# Designing a minibinder for a homeodomain-like protein

The site poses a problem of mixed chemistry: aromatic rings, backbone groups and charged side chains lie close together, and a binder has to accommodate them all. The target is a homeodomain-like domain-containing protein from Pseudomonadota, possibly a single domain of it, and the binder is a helical protein of 92 residues.

Target: MIIDEVHIPKIPANVAPYVKALGADEAMRLFLSIGGSCIYLPATSTERSVAARTIGEHNVECLAREIGPGYIKIPLARKWVAATMKAKGASHNEIARTLRADVATVRRWFNDENQMSLFRD

Starting design: MSEEEERREVFRRAGELFAGNPEVLRLLREFFDDEEVFKMLRGFFRMKAKVLAEPDEEERRRTLRNLEEQPPEVLADNAEVRARERRAAAQQ

All structures and outcomes here come from computation, and real molecules may bind differently.

At the start, binder helices 3 and 4 lie against the target's strands, which carry Cys38, Tyr40, Tyr71 and Lys73. Helix 4 continues toward target Ser49, Val50 and Arg53. Every mutation is made in the binder, and each variant is built on and compared with the running best.

## Helix 1 and the surroundings of target Tyr71

What happens when Val10 changes to Ile?

Prediction: The mutation is neutral. Neither side chain makes a lasting contact with the target from this position in helix 1, so the extra carbon has little to offer the interface.

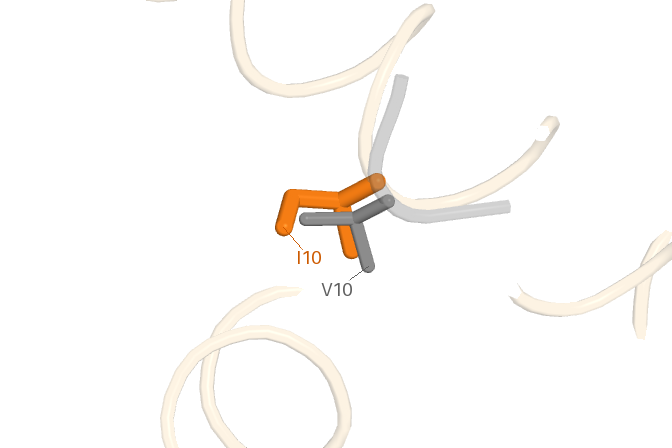
Val10 to Ile, with no target residue near enough to draw; close-ups show the old side chain in gray, the new one in orange and target residues in blue. Each close-up shows one of several predicted models, with close polar atoms joined by dashes; a bond that most other predictions lack is treated as absent in the text.

How does Gly43 to Pro fare?

Prediction: The variant ranks far lower. Gly43, in helix 3, just grazes target Tyr71, and with proline the binder cannot be placed reliably. Proline lacks the backbone NH that a helix uses for hydrogen bonding, so it may distort this contact helix.

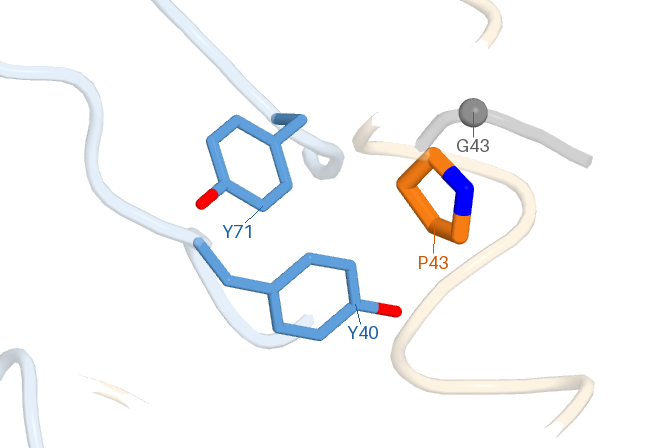
Gly43 to Pro, with target Tyr40 and Tyr71.

What does Leu67 to Gln do?

Prediction: It is strongly deleterious. Leu67, in helix 4, rests against target Cys38 and Tyr71, whereas the variant has no dependable bound arrangement. A polar amide probably suits this nonpolar patch poorly.

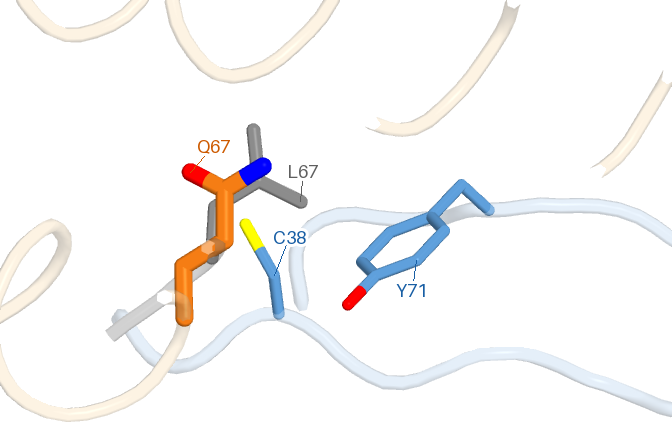
Leu67 to Gln, with target Cys38 and Tyr71.

## The far end of helix 4 and a binder loop

What follows from Asp77 to His together with Glu85 to Ala?

Prediction: The pair is beneficial, and this variant becomes the running best. Asp77 touches target Ser49, hydrogen bonds to the Val50 backbone and forms a salt bridge with Arg53. His77 keeps only the Ser49 contact and bonds instead to the backbone of target Ser45, in the same loop. Position 85 stays clear of the target with either residue.

Elsewhere, binder Glu36 gains a hydrogen bond to target Thr44, and binder Arg84 approaches the like-charged target Arg48. Binder Gln70 loses its bond to the target Tyr40 backbone, and binder Glu73 leaves target Val50. This variant cannot divide the credit between its mutations.

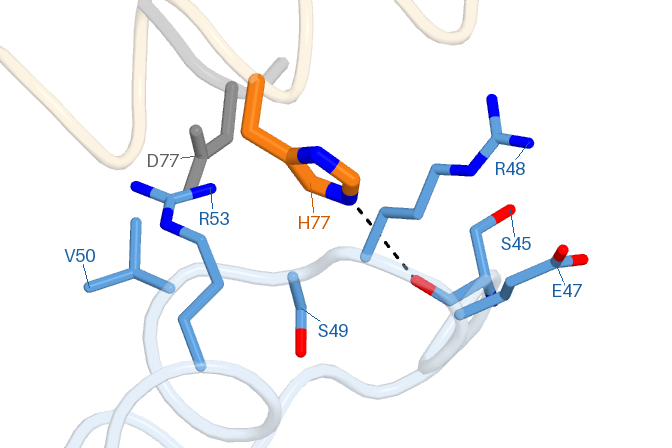
Asp77 to His, with target Ser45, Glu47, Arg48, Ser49, Val50 and Arg53.

What is the effect of Ala19 to Pro?

Prediction: Binding is expected to be severely impaired. Ala19 sits in a loop without engaging the target, yet the variant has no reliable placement. Contacts do not explain this; proline may constrain the loop in a way that disturbs the fold.

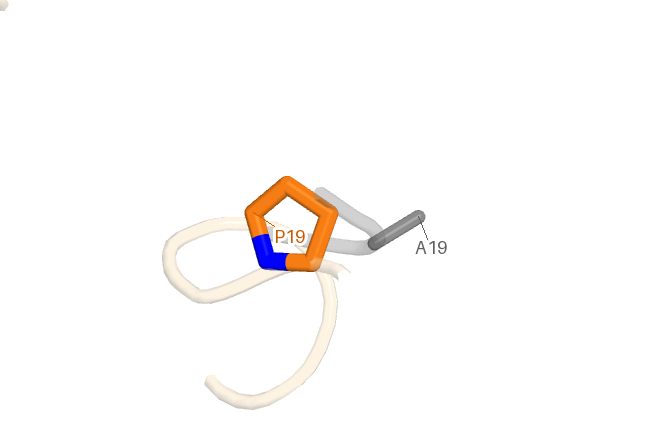
Ala19 to Pro, laid onto the earlier design's pose, with no target residue near enough to draw.

## Around target Cys38 and Lys73

Where does Leu67 to Glu rank?

Prediction: Far below the running best. Leucine's fit against target Cys38 and Tyr71 again gives way to an uncertain complex. Burying a carboxylate is costly, and both glutamine and glutamate point to a need for a hydrophobic side chain.

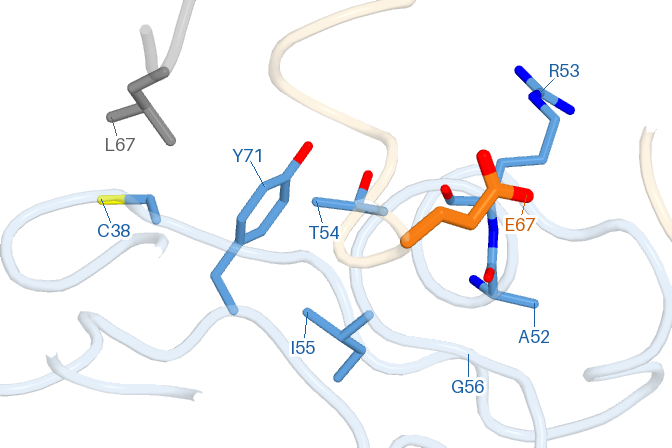
Leu67 to Glu, laid onto the earlier design's pose, with target residues including Cys38 and Tyr71.

What about Val51 to Thr?

Prediction: This mutation is highly deleterious. Val51, in helix 3, brushes target Cys38, while threonine keeps no consistent contact. Binder Glu36, Gln70 and Glu73 actually gain contacts, with target Ala43, the Tyr40 backbone and Val50 respectively, so the interface hardly explains the drop. Swapping a methyl for a hydroxyl may weaken the binder's own helix or packing.

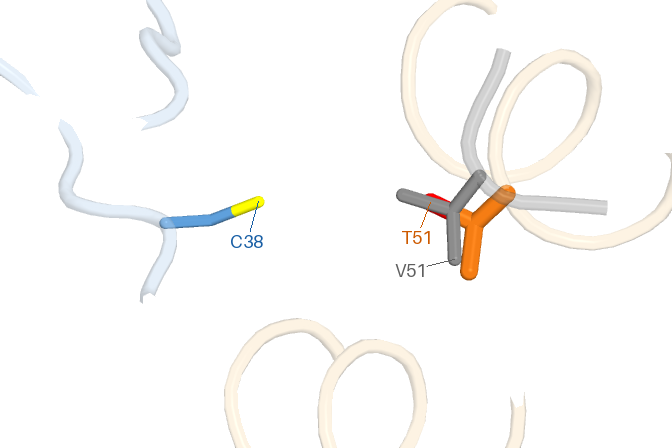
Val51 to Thr, with target Cys38.

What comes of Glu59 to Asp?

Prediction: The variant ranks lower. Glu59, in helix 4, forms a salt bridge with target Lys73, and aspartate loses it. The charge is the same, but a side chain one carbon shorter apparently cannot reach.

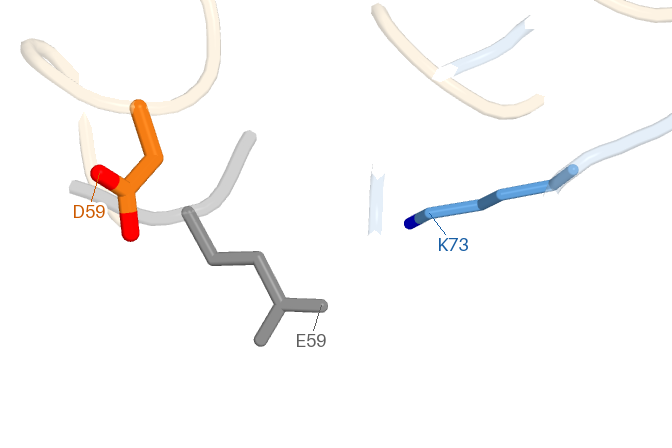
Glu59 to Asp, with target Lys73.

## The target's loop and adjoining helix

How does the design respond to Glu73 to Ala?

Prediction: Binding is predicted to improve, and Ala73 joins the running best. This helix 4 position trades a salt bridge with target Arg53 for a nonpolar contact with target Val50. Binder Thr63 gains a hydrogen bond to the target Gly36 backbone, Gln70 switches its backbone partner from target Cys38 to Tyr40, and binder Glu36 loses its bond to target Thr44. An exposed salt bridge may be worth less than the fit that a small, helix-favoring residue allows.

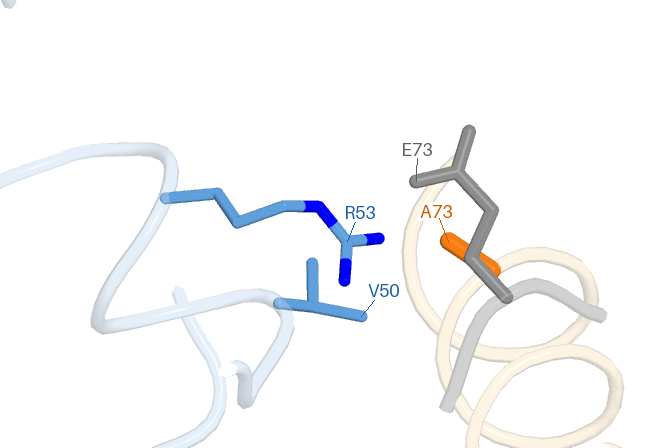
Glu73 to Ala, with target Val50 and Arg53.

What if His77 reverts to Asp?

Prediction: The variant ranks much lower. His77 now lies against target Arg48 and Ser49 and hydrogen bonds to the Arg48 backbone. Aspartate retains Ser49 and bonds to the target Val50 backbone, without recovering the Arg53 salt bridge. Binder Gln70 regains its bond to the target Cys38 backbone but leaves Tyr71. With Ala85 unchanged, this isolates the value of histidine in the present design, perhaps because its ring can both cover the loop and donate a hydrogen bond.

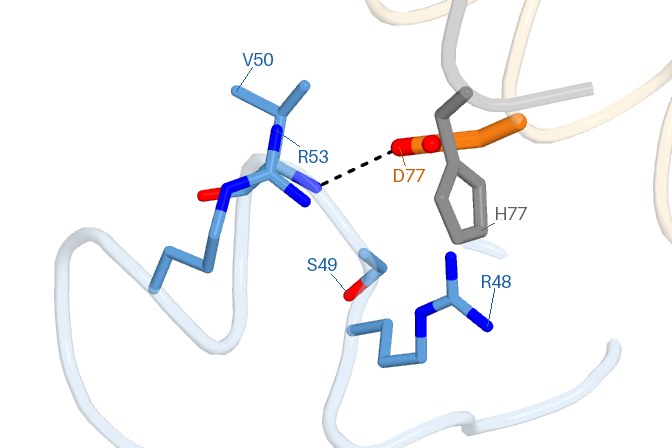
His77 to Asp, with target Arg48, Ser49, Val50 and Arg53.

Does Glu36 to Asp change anything?

Prediction: The effect is neutral. From helix 3, glutamate skims target Tyr40 and Ala43, and aspartate skims Tyr40 and Thr44. Such marginal contacts seem indifferent to the length of the acid.

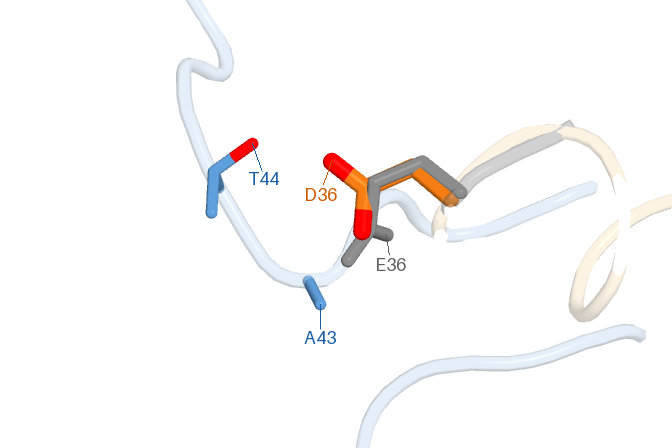
Glu36 to Asp, with target Ala43 and Thr44.

## Near target Ser37 and Leu76

How do Arg62 to Ala and Leu67 to Glu fare together?

Prediction: The combination is strongly deleterious. Arg62, in helix 4, lightly touches target Leu76, and Leu67 covers target Cys38 and Tyr71; without them, no reliable complex emerges. Glu67 already has this effect alone, so the role of Ala62 cannot be read here.

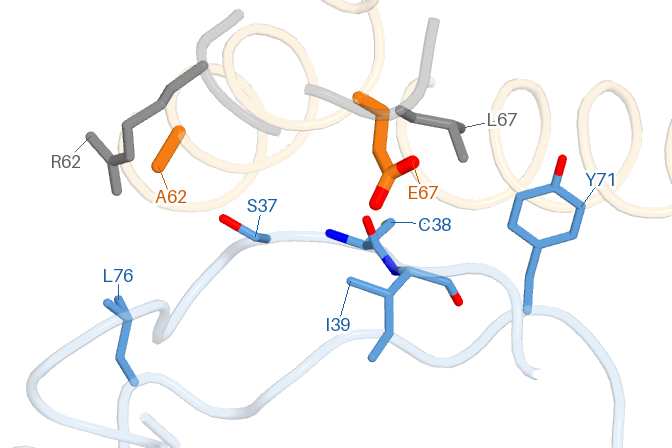
Arg62 to Ala and Leu67 to Glu, laid onto the earlier design's pose, with target Ser37, Cys38, Ile39, Tyr71 and Leu76.

What does Asn66 to Asp bring?

Prediction: A large drop in rank. Asn66, in helix 4, hydrogen bonds to target Ser37, which aspartate only grazes. The shapes are similar, so the likely cause is the loss of the amide donor or the arrival of a charge beside the strand.

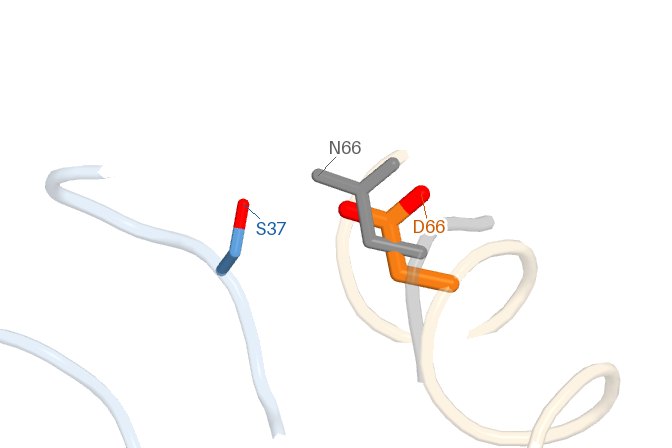
Asn66 to Asp, with target Ser37.

And Arg62 to Gln?

Prediction: It is predicted to impair binding greatly. The faint contact with target Leu76 disappears, as do binder Thr63's bond to the target Gly36 backbone and binder Val74's contact with target Tyr40. These wider losses suggest that arginine helps position helix 4, though how is unclear.

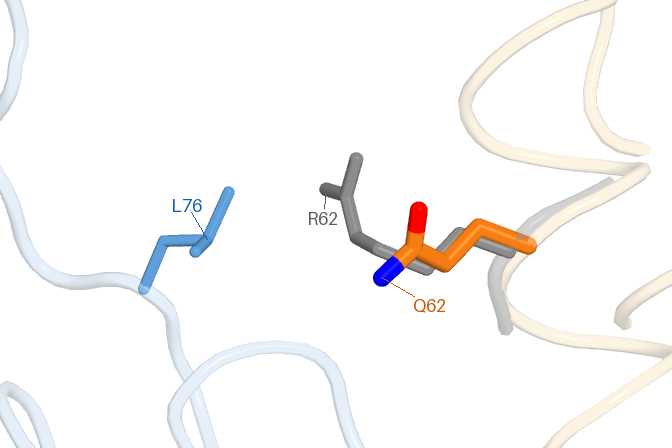
Arg62 to Gln, with target Leu76.

## Helix 1 and the neighbors of target Tyr71

How does Val10 to Ile behave in the present running best?

Prediction: It is neutral again and is not kept. Both residues remain away from the target, and the binder seems to accommodate either.

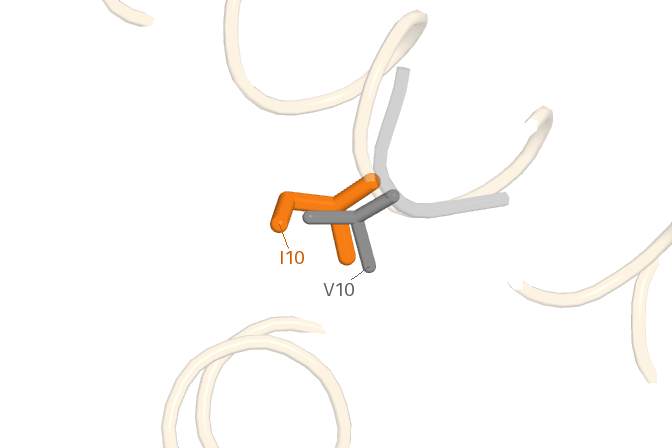
Val10 to Ile, with no target residue near enough to draw.

What is the result of Pro71 to Ala?

Prediction: The mutation is beneficial and enters the running best. Either residue at this helix 4 position only brushes target Tyr71, but the surroundings shift. Binder Met47 gains contact with target Lys73, and His77 bonds to the target Glu47 backbone. Binder Gln70 bonds to the target Cys38 backbone while leaving Tyr40 and Tyr71, and Ala73 leaves target Val50. Alanine restores a backbone NH, which may let the helix settle more favorably.

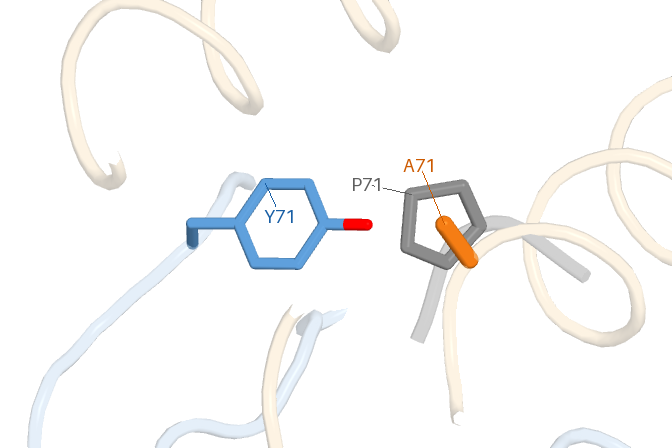
Pro71 to Ala, with target Tyr71.

What do Gly43 to Ser and Phe44 to Tyr do together?

Prediction: The variant ranks about level with the running best, which stays unchanged. In helix 3, Ser43 replaces a glancing contact with a hydrogen bond to the target Tyr71 backbone, and Tyr44 lies against that residue as phenylalanine does. An added bond need not be a gain, possibly because it replaces one to water, although the two mutations could also offset each other.

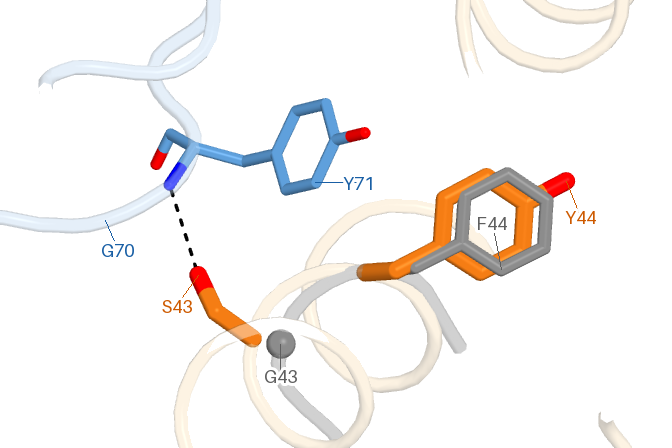
Gly43 to Ser and Phe44 to Tyr, with target Gly70 and Tyr71.

## The whole interface

The best design carries Pro71 to Ala, Glu73 to Ala, Asp77 to His and Glu85 to Ala. It ranks far above the start, and its interface is predicted with confidence.

Final design: MSEEEERREVFRRAGELFAGNPEVLRLLREFFDDEEVFKMLRGFFRMKAKVLAEPDEEERRRTLRNLEEQAPAVLAHNAEVRARARRAAAQQ

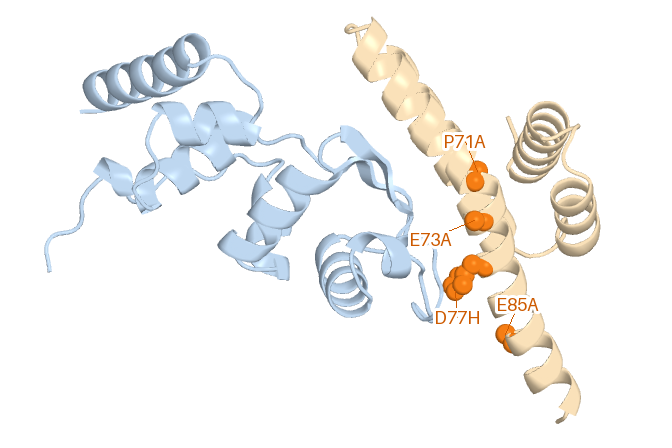
The final complex, with the target in pale blue, the binder in pale orange and side chains that differ from the start as orange spheres.

The predictions favor a hydrophobic center, with binder Met40, Phe44, Met47 and Leu67 covering the patch formed by target Cys38, Tyr40 and Tyr71, and binder Val74 meeting target Tyr40 and Val50. Of these, Leu67 has the clearest support from the variants.

Around that center, they favor neutral hydrogen-bonding side chains: binder Thr63, Asn66 and Gln70 along the backbone of target Gly36 and Cys38, binder Asn78 at target Tyr40, and binder His77 against the target's loop at Glu47 and Ser49. Binder position 59 needs an acid long enough to reach target Lys73, whereas salt bridges to target Arg53 appear dispensable. Alanine suits binder positions 71 and 73, and Val51 and Arg62 are worth keeping despite their faint contacts.

In the binder, the predictions argue against polar or charged residues at 67, aspartate at 59, 66 or 77, threonine at 51, glutamine at 62, and proline at 19, 43 or 71.